Side-chain replacements in a minibinder against a DJ-1 family protein

The target was a DJ-1 family protein from Bacillota, possibly one domain of a longer chain.

Target sequence: MVTIFLAQGFEEMEALAPLDLLRRAGIPVQTAAVTDSRLSADEKAADRLVVTGSHGVRFVCDLAAEQVTEEQMQMLVLPGGMPGTKHLGSSPLVDRWLRYAQQKGVFIGAICAAPSVLGEKGMLQDRSATAFPGFEPKGAICTGQGVVRDGQYITAKGAGVCIEFGLELVSCLAGEATARQIKEEIQCQR

The site combined helices and loops. Target M82, F132 and F135 formed a hydrophobic patch, beside a stretch running from T85 and K86 through G89, S90 and P92. Charged target residues, including R38, D95, R96 and E120, lay around these surfaces.

Starting binder sequence: GFNLDGFNPEEALALLAKAFKAYENTVQEVGERGEGEYDDDTQAYMDELDELMEASQKAYRSRI

This is the structural model for those sequences.
């Protein structure tokens, strides 16, 4: 099971490319709605599964983030977008899941501004990583590559590499041969 | 709110990134102190950073 955390203002390409590509590989993927941690309980209850992307796509998530369990967890994915990334970085639930994943060796994918969230939590210290320009994760070694894998962490620059990012996630869980086959099937020329 | 009409895209992006990193650092500092809620001064600071991020993002998008 892969969990993609979505909050208001998520980047649509950065979330949906991994979702699509992982599902093409036959990997179970769920979208988990993350609410603004600074909202009241009444505000958090309204429209819990509906999130609107940073470019206006209204998306119905599979479940609320509170309903996510450890069962068969293989990977967490944090898309970028603003304010989406801010909501992910400030969520106590996302923080606990990221710490669980770090401790258990569960894969963590983060793209665009989201690698900065991992950096502020001390997760990328002395690791190779990438991010959107200006959002380089604290303590990481950043050389401006499109997609970088270092151990359990996969980081990517932004929407323009969302396909490459998704294919790297597939490679982590299903192998390079599967990722290459999907790349050909979707007519990707890079 | 903030008025960034004189900012080019690079300036707007830099300000957005700075405001975001300050916001995230505040979240981590409060979490490390074991505080369950933000005090009034911290809440006001985070509200100001939110406004700055919104203004910076708007300025960035209007130029690209």

The binder's first helix laid L13, L16, A17 and F20 against the hydrophobic patch, while its second helix paired D47 and D50 with target R38. In each step, a script made replacements in the baseline, the best design up to that point. All structures and binding effects described here were predicted by computation, and none was measured experimentally.

Step 1, L16E/E24S, scored below the starting design. Binder position 16 still touched target F135, but now with a charged side chain, probably a poor match for an aromatic ring. The shorter serine at 24 kept contact with target E120 and no longer reached G89. Either change could have caused the drop, and neither was kept.

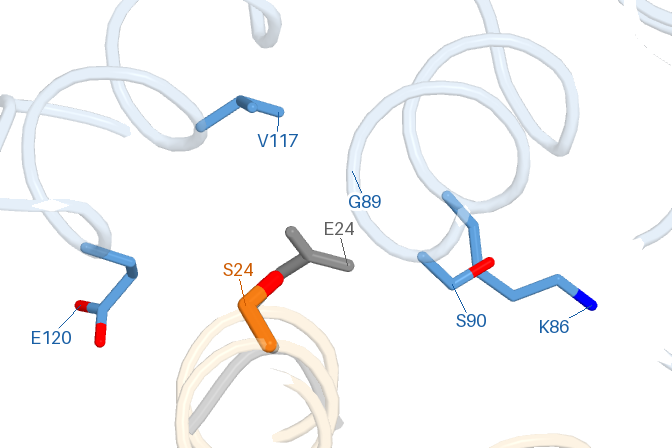
E24S near target G89 and E120, with the old side chain in gray, the new one in orange and target residues in blue. Each close-up shows one of several predicted models, with close polar atoms joined by dashes; the text follows the consensus of the predictions, so the two can differ.

In step 2, G31F/G36E scored above the baseline and was carried forward. Neither glycine had made steady contact with the target. Binder F31, on the first helix, now lay against target S90, S91, P92 and D95, while E36 in the binder's loop only grazed target R96. The surface covered by the new ring was the likelier source of the gain, although the replacements were not tested separately.

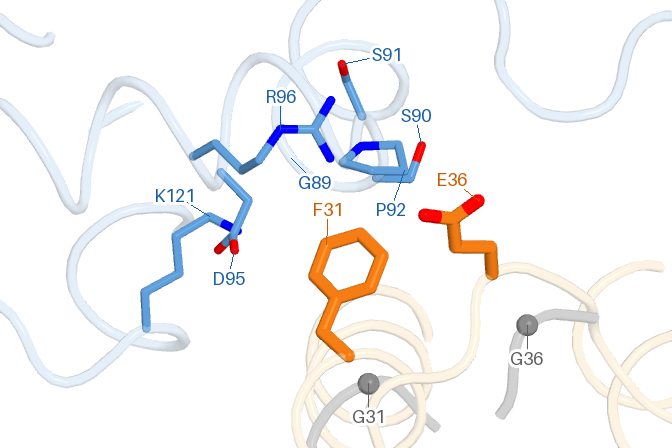
G31F/G36E with target S90, S91, P92, D95 and R96.

A17L/F31W, in step 3, scored far below the new baseline. Leucine at 17 retained the alanine's contact with target F135 but not G134. The tryptophan stayed on target P92, left S90, S91 and D95, and met L93 and R38, with a backbone hydrogen bond to the latter. Elsewhere, binder L16 lost target F135, and binder I64 arrived on the hydrophobic patch. Such scattered changes suggested that added bulk at one or both positions had shifted the whole binder.

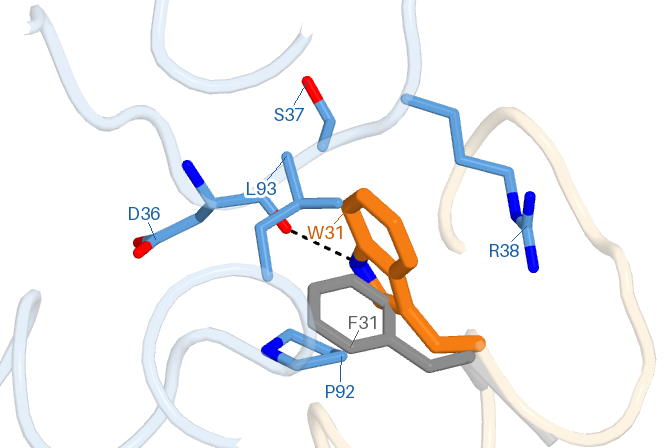
F31W near target R38, P92 and L93, with the old binder laid onto the new pose.

Step 4 tried F20V/K21S, which scored about level with the baseline and was not adopted. Binder F20 had spanned target M82, T85, K86, S116 and F135, whereas valine reached only M82 and F135. Serine at 21 gave up the lysine's hydrogen bonds to the backbone of target G134 and E136. Binder E24 gained a hydrogen bond to target S116 and contact with V117, which may have offset these losses.

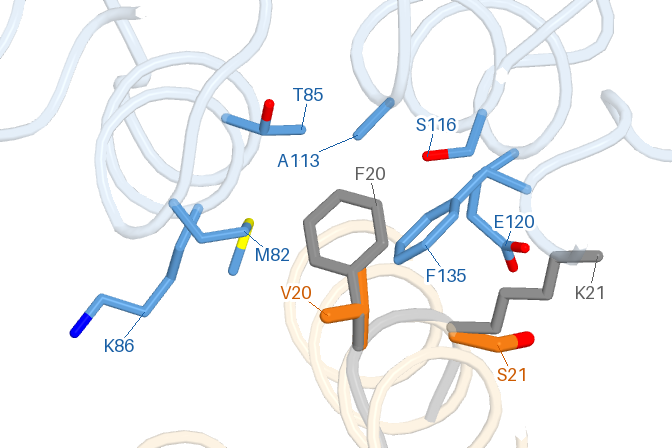
F20V/K21S with target M82, T85, K86, S116, E120 and F135.

With Y23W in step 5, the design again scored about the same, and tyrosine stayed. Tryptophan preserved the contact with target K86 and added S90, but lost the hydrogen bond to R38. Binder E24 again found target S116, so several small changes may have balanced out.

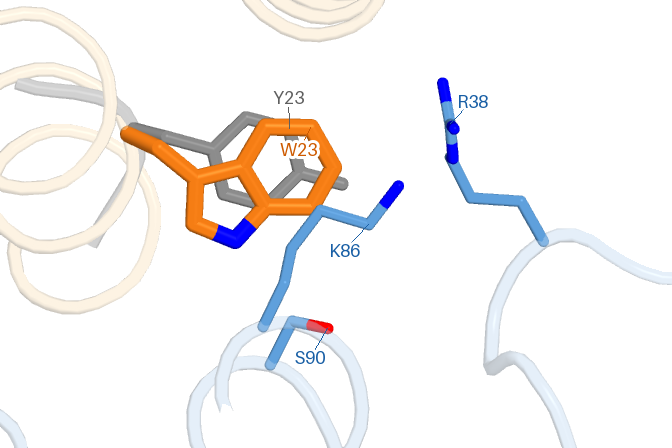
Y23W beside target R38, K86 and S90.

Step 6 made the single replacement E24M, which scored above the baseline and was kept. Methionine held the glutamate's contacts with target G89 and E120 and also reached K86. It probably helped by removing a negative charge beside target E120 while supplying a long nonpolar chain. The serine in step 1 had also removed that charge, but covered less surface and came with a second replacement.

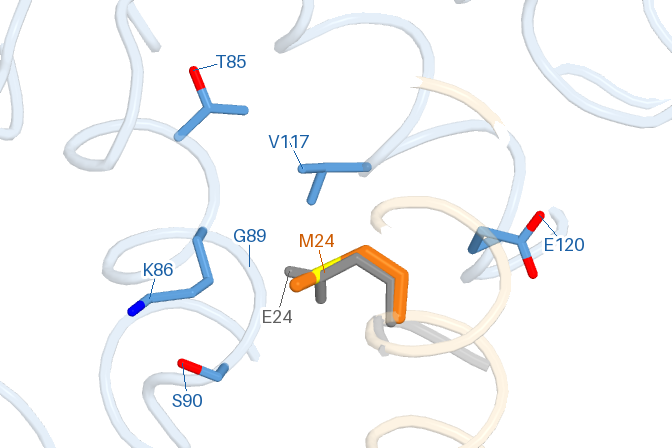
E24M among target K86, G89 and E120.

M46L, on the second helix, scored neither clearly above nor below the baseline in step 7 and was set aside. Both side chains merely brushed target R38, as expected of a peripheral position. A new contact between binder Y38 and that arginine brought no evident benefit.

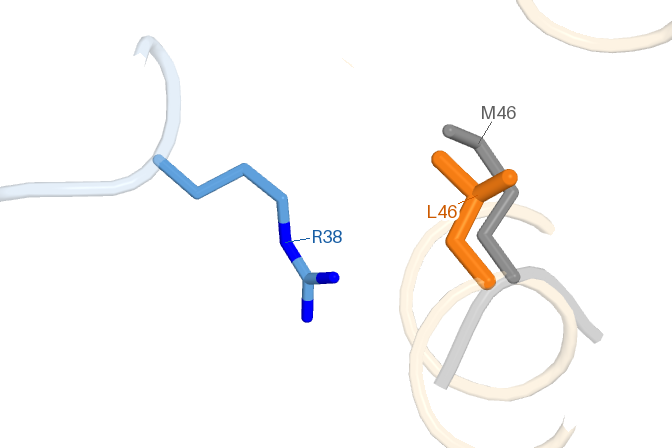
M46L near target R38.

In step 8, L13K/D47Q scored below the baseline. Binder L13 had rested on target F132, while lysine made only glancing contact with F132 and P133. Glutamine at 47 reduced a salt bridge with target R38 to a hydrogen bond, and binder Y23 lost its own bond to that arginine. New contacts from binder Y60 and I64 apparently did not make up for the lost packing and charge pairing, whose separate costs were unknown.

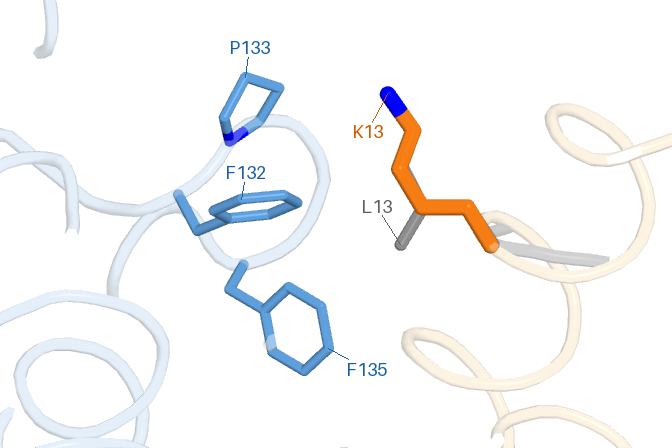
L13K beside target F132, P133 and F135.

Step 9 paired L13H/F31R and also came in below the baseline. Histidine kept target F132, added F135 and hydrogen-bonded to the backbone of P133. Arginine at 31 formed a salt bridge with target D95, but abandoned S90, S91 and P92 and sat near the positive charge of target K121. Losing the ring's broad contact was a plausible cause, though a cost from the more polar histidine could not be excluded.

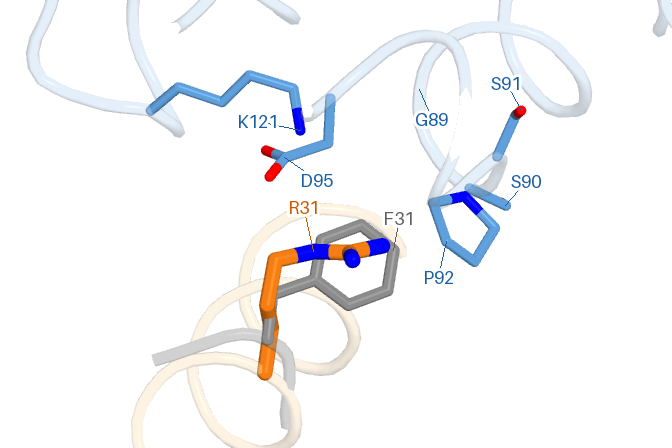
F31R with target S90, S91, P92, D95 and K121.

P9A/N25R scored above the baseline in step 10, and both replacements were carried forward. Binder position 9 had no steady target contact as either proline or alanine. Binder N25 had scarcely reached target E120, whereas arginine formed a salt bridge with it, despite lying close to positively charged target K138. That bridge offered the simplest explanation, but replacing proline might also have steadied the first helix.

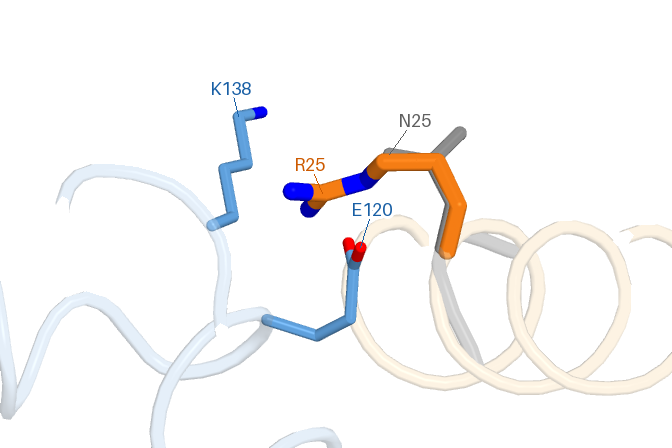
N25R near target E120 and K138.

Step 11, E36A/Y60L, scored below this baseline. By then, binder E36 lay against target P92 and formed a salt bridge with R96, and alanine did neither. Leucine at 60 lost the tyrosine's faint contact with target F132. The loop glutamate had more to lose and probably mattered more.

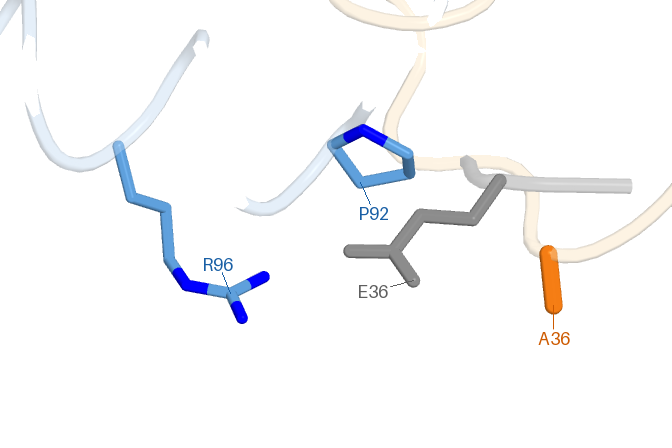
E36A with target P92 and R96.

The A17K/R25K variant of step 12 scored below the baseline as well. Lysine at 17 kept target G134 and F135 and added a hydrogen bond to the backbone of P133, but nearby binder F20 lost target S116 and V117. Lysine at 25 preserved the positive charge without preserving the salt bridge to target E120. Crowding at 17, the missing bridge, or both could have been responsible.

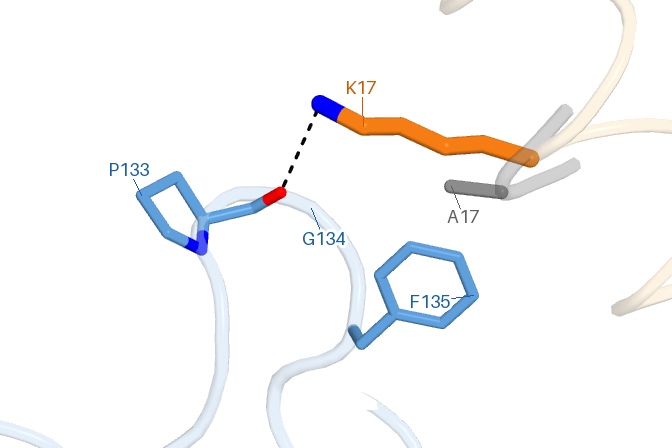
A17K beside target P133, G134 and F135.

Step 13 introduced Q57E on the second helix and scored on a par with the baseline. Glutamate still touched target M82 but, lacking glutamine's amide donor, made no hydrogen bond to its backbone.

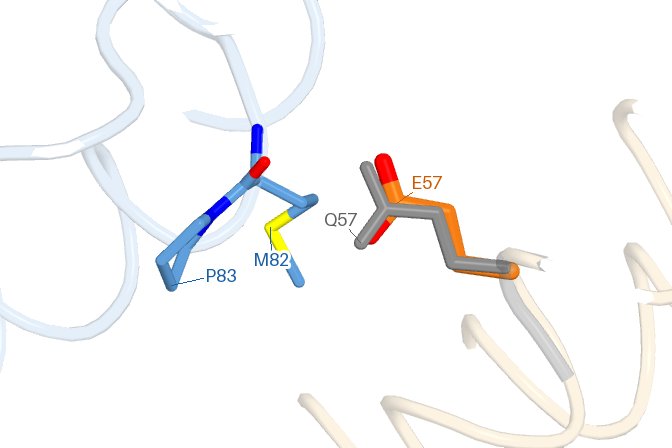
Q57E near target M82 and P83.

Q57M, in step 14, likewise scored about level. Methionine also lay against target M82 without the hydrogen bond. Together, the two variants suggested that this bond added little to predicted binding, and glutamine remained because neither improved on it.

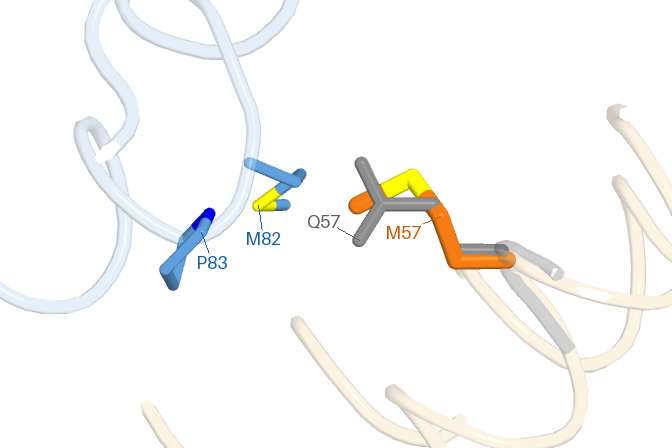
Q57M near target M82 and P83.

In step 15, F31K/M46L scored below the baseline. Like arginine before it, lysine at 31 traded contact with target S90, S91 and P92 for a salt bridge to D95, and it approached another positive residue, target R99. Binder position 46 still only skimmed target R38. Since M46L alone had made no clear difference on an earlier baseline, F31K was the probable cause.

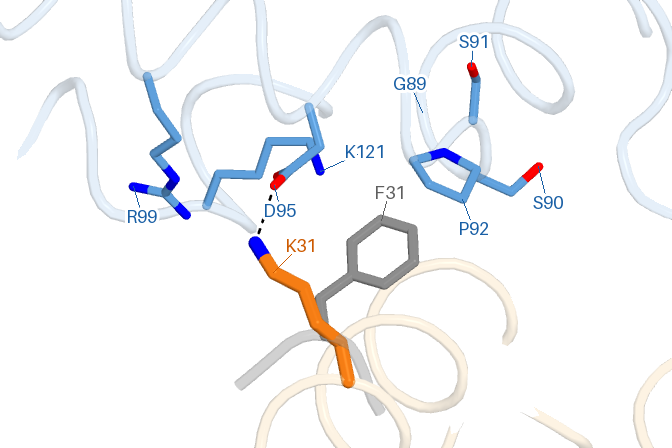
F31K with target S90, S91, P92, D95 and R99.

A17V/D50T scored roughly even with the baseline in step 16 and was not retained. Valine kept the alanine's contacts with target G134 and F135. Threonine at 50 exchanged salt bridges to target R38 and K86 for a hydrogen bond to K86. Binder F20 lost target K86, S116 and V117, while binder Y23 gained target S90. The contacts did not explain why the losses cost so little.

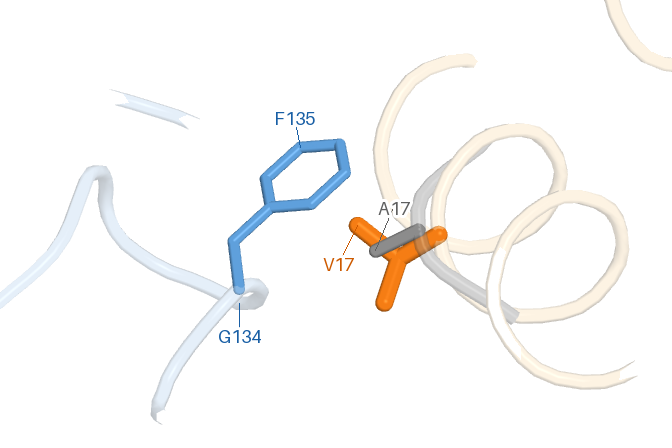
A17V beside target G134 and F135.

Step 17, A17I/F20I, scored far below the baseline. The binder could not be placed reliably on the target, so its new contacts were unknown. Binder A17 and F20 had both faced target F135 from neighboring helical turns, and two bulky, beta-branched side chains may not have fitted there together. Valine had been tolerated at each position in separate variants, so branching at one position alone was an unlikely explanation.

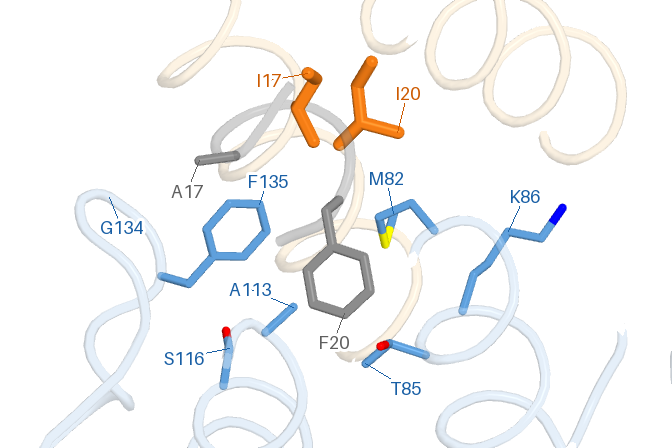
A17I/F20I near target M82, K86, S116, G134 and F135, with the variant laid onto the earlier design's pose.

The best design overall was the baseline set in step 10, carrying P9A/E24M/N25R/G31F/G36E. It scored far above the starting design, and its interface was predicted with confidence.

Final binder sequence: GFNLDGFNAEEALALLAKAFKAYMRTVQEVFERGEEEYDDDTQAYMDELDELMEASQKAYRSRI

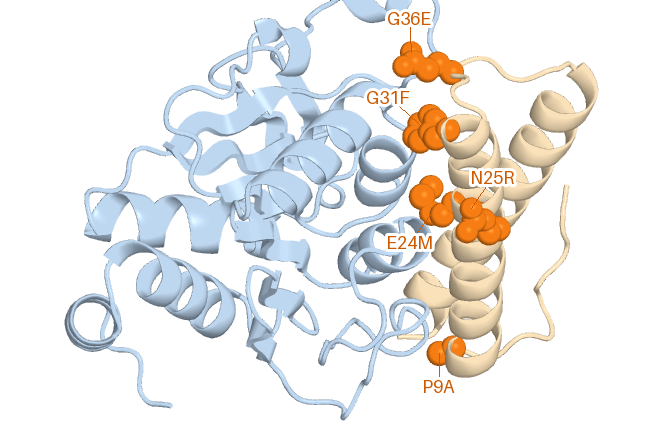
The final complex, with the target in pale blue, the binder in pale orange and side chains that differ from the start as orange spheres.

The predictions favored a binder whose first helix carried most of the interface. Nonpolar L13, L16, A17 and F20 covered the target's hydrophobic patch, a long uncharged side chain at 24 lay against target K86, G89 and E120, and phenylalanine at 31 covered the surface around target P92. At the edges, the favored design paired arginine at 25 with target E120, glutamate at 36 with target R96, and aspartate at 47 with target R38. Binder positions 21, 23, 46, 50 and 57 tolerated the alternatives tried in at least one variant each. Among the gains, only methionine at 24 was isolated, so the other preferences rested on paired replacements. On that evidence, the predictions favored keeping position 17 no larger than valine and avoiding charges at 13 and 16, tryptophan or a positive residue at 31, and isoleucines at both 17 and 20.